# Nanobody variants against a Segatella RelE/ParE toxin

The target was a RelE/ParE family toxin from a type II toxin-antitoxin system of Segatella. The site lay mainly on its helices, with a strand along one edge.

Target sequence, possibly one domain of the protein: MEIEWSLLASRQLNDVLDFVATEYGSITARKVFDKFDANVNSLLRNPNRGILDSDLSDSQFTVRHLQLFPNVLYYVVKGDSIIISAVMHYKQSPQTVYKTVMQSLERYR

Starting nanobody: QVQLQESGGGLVQAGGSLRLSCAASGYTVSDGINGWYRQAPGKEREFVAAITRRGSTNYADSVKGRFTISRDNAKNTVYLQMNSLKPEDTAVYYCAAFWARPSDLQRYWGQGTQVTVSS

A model of the two together, with the target as the first chain:
């Protein structure tokens, strides 16, 4: 079982880290980085602990999320990999979330 | 393989200046948040300065106005210009970086460079 960050999710996290470092300093940004890392690694022991997103799920992918306020981390389990698909602000519309997660997952179909 | 290599440390008198360099290989310095930390004997490692991907900077209160972090993307190198050095600035200085990439989250430390400020 291993963790893989999609290209999109890695870019989204880097944007979050830059924003936090600019607004609150790099010590705070490092704490956010470590929080994401710790919560994502917890999925190696409990891959289904995230909240099920039935509206984002289909026959191929069961999409779940972790709440890492103010951000939401979306992921799927595919084979022996946990794929981090998107990191998005909790205020993003359901339509934007759907389009973003589906686009992120396309290369893993 | 990512490596961060510090240089530019040494012995300097109080009031003097040094410029530290952190040469990176295996990653592009503009892709992550780069920083400098220091550790004096018997003390915990403490934050000194950082620069974001977009060039925003932040500093520990103890070094503001005396130290400047900068980045040269063409040389893939991060710098710490240290002016008006004081004996309490004596420490091993480490460069560090953290960022996300598609395979995993990345964090790296350099080996450290000694800065000694004599009174």

Structures and outcomes were all computed, and no binding was measured. Numbering ran sequentially along each chain, without an antibody scheme. Every substitution was in the nanobody, and each trial was compared with the working design, the best variant up to that point.

## The loops across the site

Trial 1 combined F98->I and D104->Y in CDR3. F98 had packed against target L17, A29, R30 and F33, while D104 only grazed target W5. The variant ranked far lower. I98 kept R30 and F33 but lost L17 and A29, and Y104 stayed peripheral, so incomplete filling of this largely nonpolar patch was a likely cause.

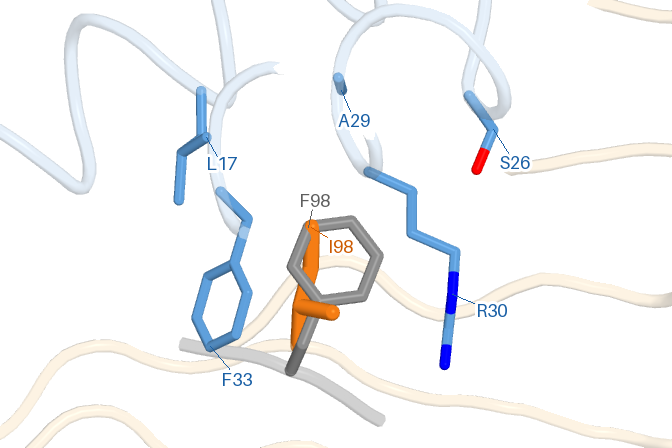
F98->I beside target L17, A29, R30 and F33, with the old side chain gray, the new one orange and target residues blue. The close-ups each come from a single predicted structure, whose polar contacts are dashed; the discussion ignores those that don't recur across predictions.

Trial 2 paired I33->G in CDR1 with R53->S in CDR2. I33 had rested on target L17; R53 had formed salt bridges with target D15 and D18 and a hydrogen bond to the N14 backbone. The pair was predicted to destabilize the complex greatly. No reliable pose emerged, though losing nonpolar bulk and a complementary charge could both have mattered.

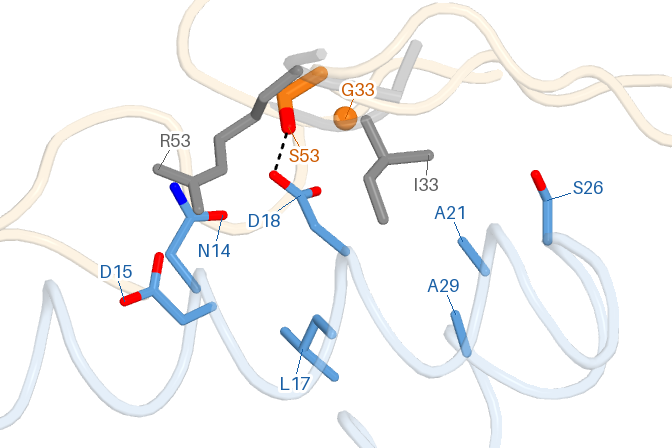
I33->G and R53->S near target N14, D15, L17 and D18.

In trial 3, P102->L replaced a CDR3 proline that lay against target L7. This substitution alone ranked far lower, and its contacts could not be modelled with confidence. Leucine is also nonpolar, so proline's restraint on the loop backbone may have been the missing property.

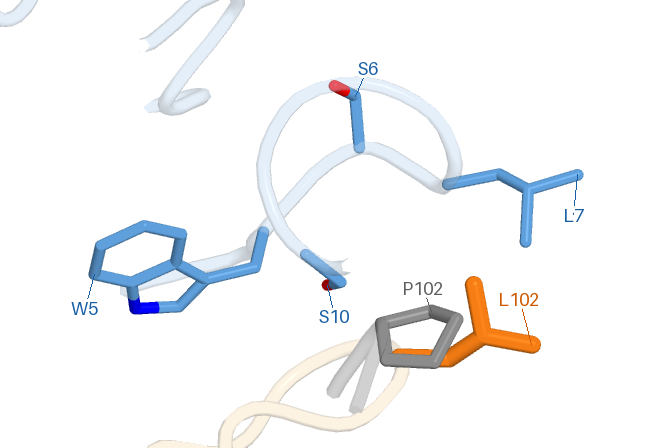
P102->L beside target W5, S6, L7 and S10.

Trial 4 made R54->T, at a CDR2 residue that brushed target D15 and D18, and F98->L, on the patch around target L17 and F33. A large destabilization was predicted. The nanobody's placement was uncertain; removal of the aromatic ring was a plausible cause, but could not be separated from the change at 54.

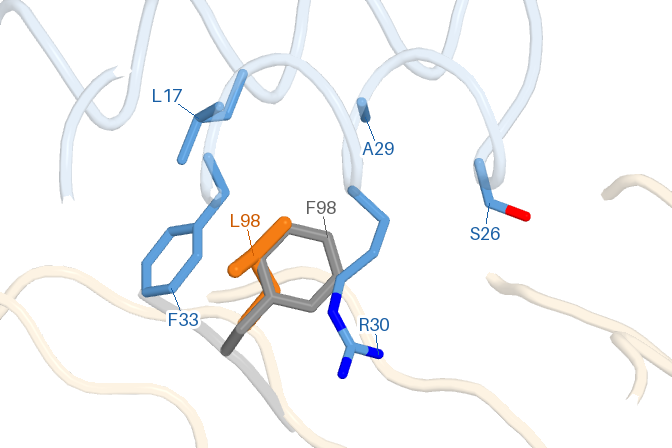
F98->L among target L17, A29, R30 and F33.

Trial 5 introduced R54->H and Q106->V. Both old residues had made only marginal contact, R54 with target D15 and D18, and Q106 in CDR3 with target F33. The variant ranked higher and became the working design. H54 packed against D18 and hydrogen-bonded to it, while V106 remained marginal. Nanobody S56 also gained a hydrogen bond to target T22, and nanobody L105 reached target F36. The compact histidine may have met D18 more readily than arginine did, although neither substitution was tested alone.

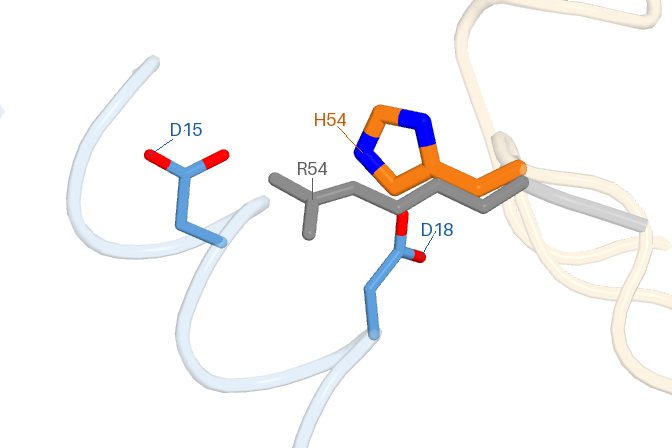
R54->H beside target D15 and D18.

## The helical face

Trial 6 joined S56->D in CDR2 with F98->W. S56 had hydrogen-bonded to target T22, and F98 had covered target L17, A29, R30 and F33. Together they were predicted to destabilize the complex strongly. Both new residues kept the old contacts, which therefore did not explain the result. An oversized ring, or extra negative charge near an acidic helix, remained possibilities.

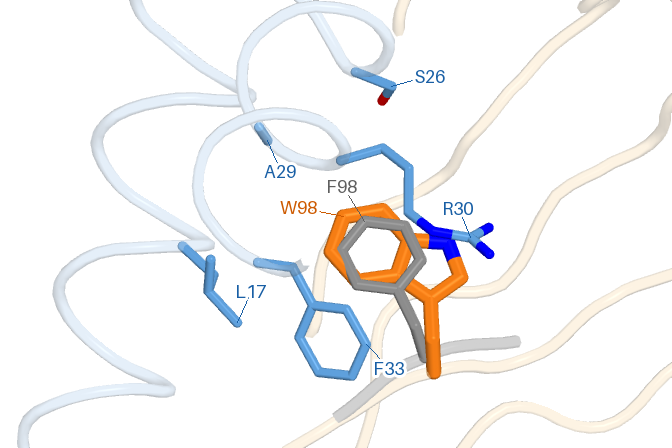
F98->W among target L17, A29, R30 and F33.

Trial 7 changed CDR3 with F98->P and A100->S. Near the patch covered by F98, A100 had sat against target S10 and L13, its backbone hydrogen-bonded to target N14. The design ranked far lower and gave no dependable pose. Proline might have distorted the loop as well as removing the ring, and serine put a polar group near a leucine.

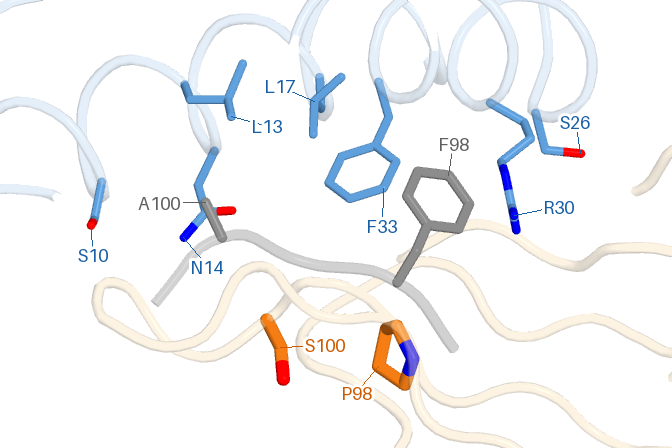
F98->P and A100->S with target S10, L13, N14, L17 and F33.

The substitution in trial 8 was N58->W. This CDR2 asparagine had touched target G25 and S26, where a loop entered a helix, and hydrogen-bonded to the S26 backbone. The prediction was a much less stable complex, with no trustworthy placement. Tryptophan was probably too bulky here and unable to reproduce the amide's hydrogen bond.

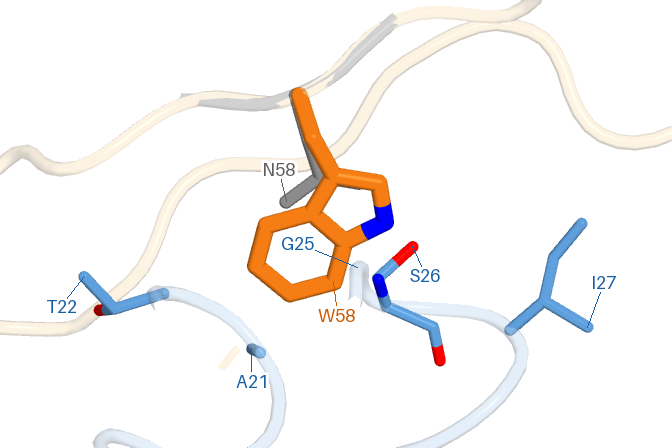
N58->W, overlaid on the working design's pose, near target G25, S26 and I27.

Trial 9 combined R53->T and S56->R. R53 had engaged target N14, D15 and D18, and S56 had bonded to target T22. The result ranked far below the working design. T53 hydrogen-bonded to D18 but lacked the salt bridges and the N14 contact; R56 touched T22 without a hydrogen bond. Nanobody R107 also stopped packing against target R30. Lost charge pairing at 53 was a likely contributor.

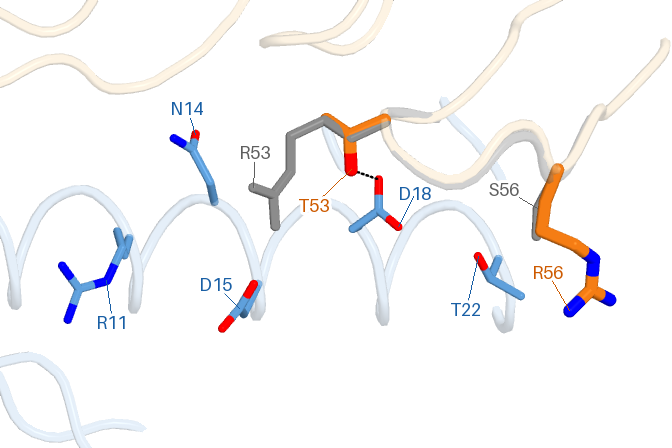
R53->T and S56->R along target N14, D15, D18 and T22.

Trial 10 made R107->L in CDR3. The arginine had formed salt bridges with target D34 and D37 and packed against target F33, but also lay against the like-charged target R30. The substitution was predicted to stabilize the complex and was carried forward. L107 packed against R30 and F33 with no salt bridges. Relief of repulsion apparently outweighed their loss, perhaps because exposed charge pairs often contribute little in water.

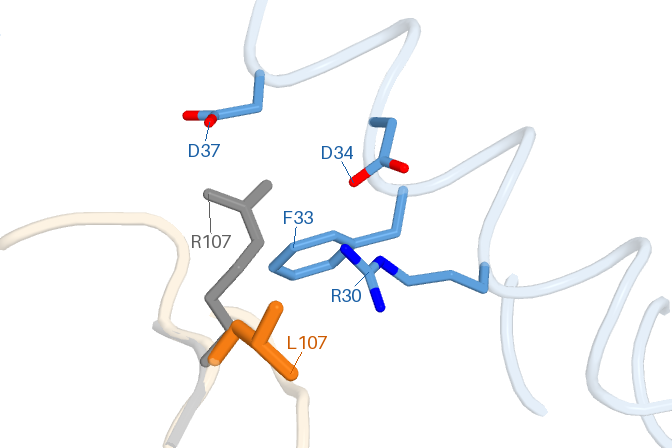
R107->L beside target R30, F33, D34 and D37.

## The strand edge and the acidic helix

In trial 11, D104->S altered a residue that skimmed target W5. The ranking was essentially unchanged, and the substitution was not kept. S104 touched W5 just as lightly, suggesting that the aspartate's charge mattered little.

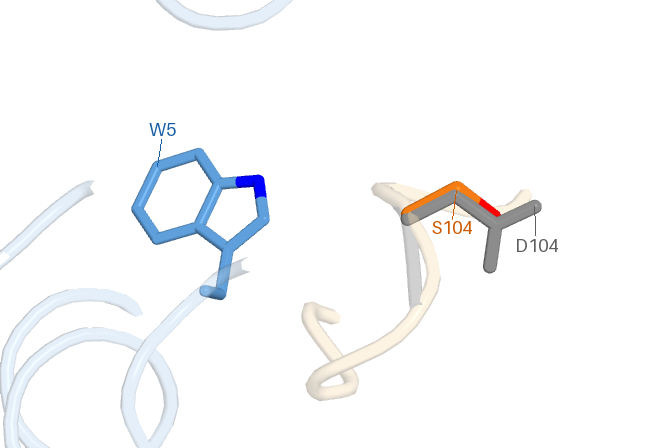
D104->S beside target W5.

Trial 12 paired T52->Y and H54->L in CDR2, where the old residues had contacted target A21 and D18, respectively. It ranked far lower. The pose was too uncertain to assign contacts, but tyrosine may have crowded A21, and leucine offered D18 no polar side-chain partner.

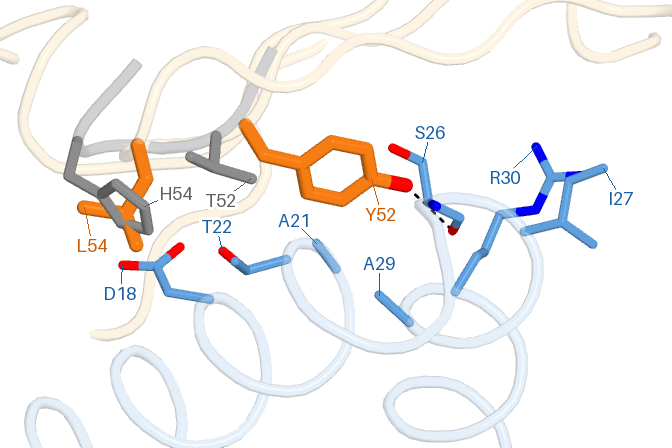
T52->Y and H54->L near target D18, A21 and T22.

Trial 13 made I33->F and S103->T. I33 had leaned on target L17, and S103 had scarcely reached target I3. Predicted stability stayed about level, so the working design was retained. The new phenylalanine touched target N14, L17 and D18, while T103 brushed target I3 and W5. Meanwhile, nanobody T52, S56 and L107 lost their packing against target A21, T22 and F33, respectively. The gains and losses may have cancelled.

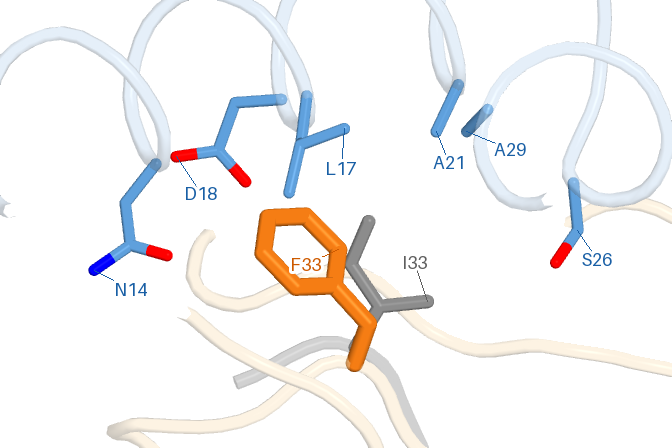
I33->F beside target N14, L17 and D18.

Trial 14 introduced R101->T and D104->G in CDR3. R101 had lightly touched target W5 and S10, and D104 only W5. The variant ranked higher and became the new working design. Contacts remained equally faint and did not account for the gain. A change in loop flexibility or local charge was possible, with neither substitution isolated.

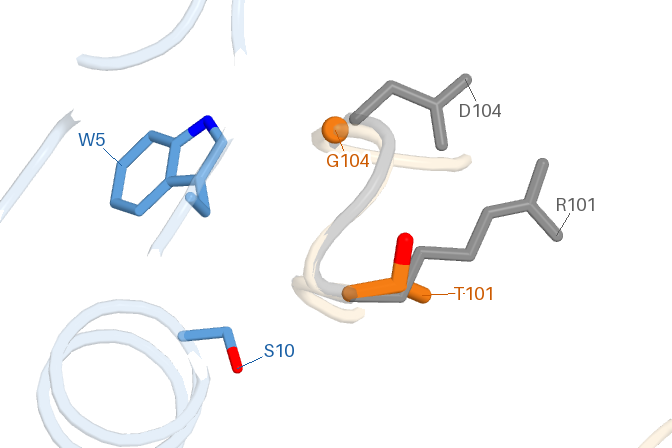
R101->T and D104->G near target W5 and S10.

## The nonpolar patch and the CDR2 rim

Trial 15 tested L105->F, at a CDR3 leucine nestled among target W5, L13, F33, F36 and D37. It was predicted to destabilize the complex severely, and no convincing pose was obtained. The pocket probably could not accommodate the larger, rigid ring.

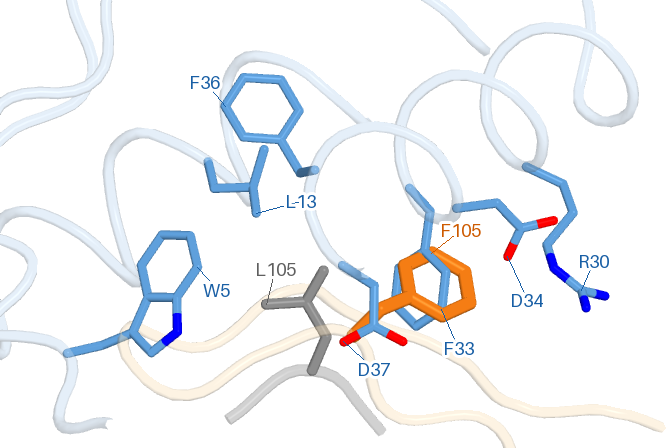
L105->F, overlaid on the working design's pose, among target W5, L13, F33, F36 and D37.

Trial 16 combined F98->M and V106->T. F98 had still spanned target L17, A29, R30 and F33, with V106 at the fringe of F33. This variant ranked much lower. M98 lost L17, T106 stayed marginal, and nanobody N58 gained a hydrogen bond to target S26. Flexible methionine probably filled the patch less well than the flat phenyl ring, though a cost from T106 was not excluded.

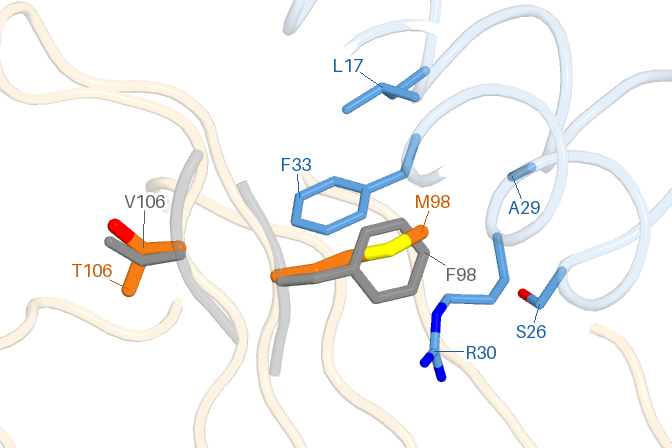
F98->M and V106->T with target L17, A29, R30 and F33.

In trial 17, S56->H replaced a serine resting against target T22. The variant ranked about the same and was not adopted. H56 kept that packing, although nanobody H54 lost a backbone hydrogen bond to target D18. Position 56 seemed to have room for a larger residue without benefiting from it.

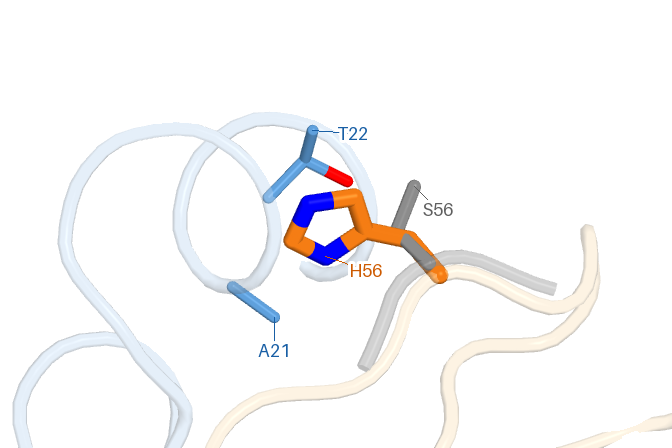
S56->H beside target A21 and T22.

## The whole interface

The best design carried R54->H, R101->T, D104->G, Q106->V and R107->L. It ranked far higher than the start, and its interface was predicted with confidence.

Final nanobody: QVQLQESGGGLVQAGGSLRLSCAASGYTVSDGINGWYRQAPGKEREFVAAITRHGSTNYADSVKGRFTISRDNAKNTVYLQMNSLKPEDTAVYYCAAFWATPSGLVLYWGQGTQVTVSS

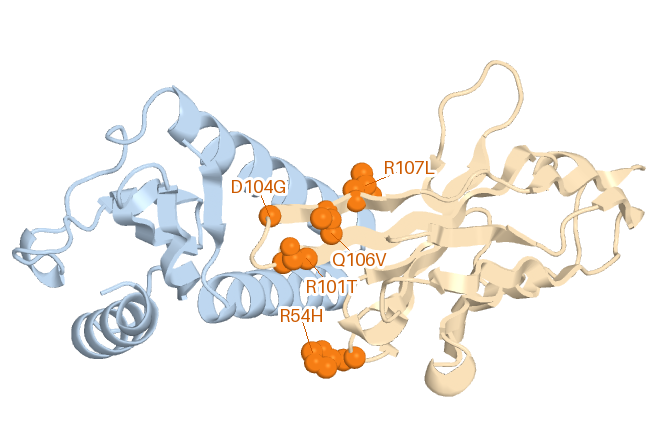
The final complex, with the target pale blue, the nanobody pale orange and side chains that differ from the start as orange spheres.

The predictions favored a closely fitted, nonpolar CDR3: F98 across target L17 and F33, L105 in the pocket by target W5 and L13, and P102 against target L7. Every variant lacking F98 ranked far lower, although each carried another substitution. At nanobody position 107, neutral leucine was preferred to arginine beside target R30.

In CDR2, the favored pattern was polar: positive R53 against target D15 and D18, hydrogen-bonding H54 at D18, and the N58 amide at the target S26 backbone. Nanobody positions 33, 56, 101, 103, 104 and 106 accepted at least some change. The clearest things to avoid were large aromatics at 58 or 105 and replacement of the proline at 102. Paired substitutions also argued, less directly, against removing the charge at 53 or enlarging the small residues at 52 and 100.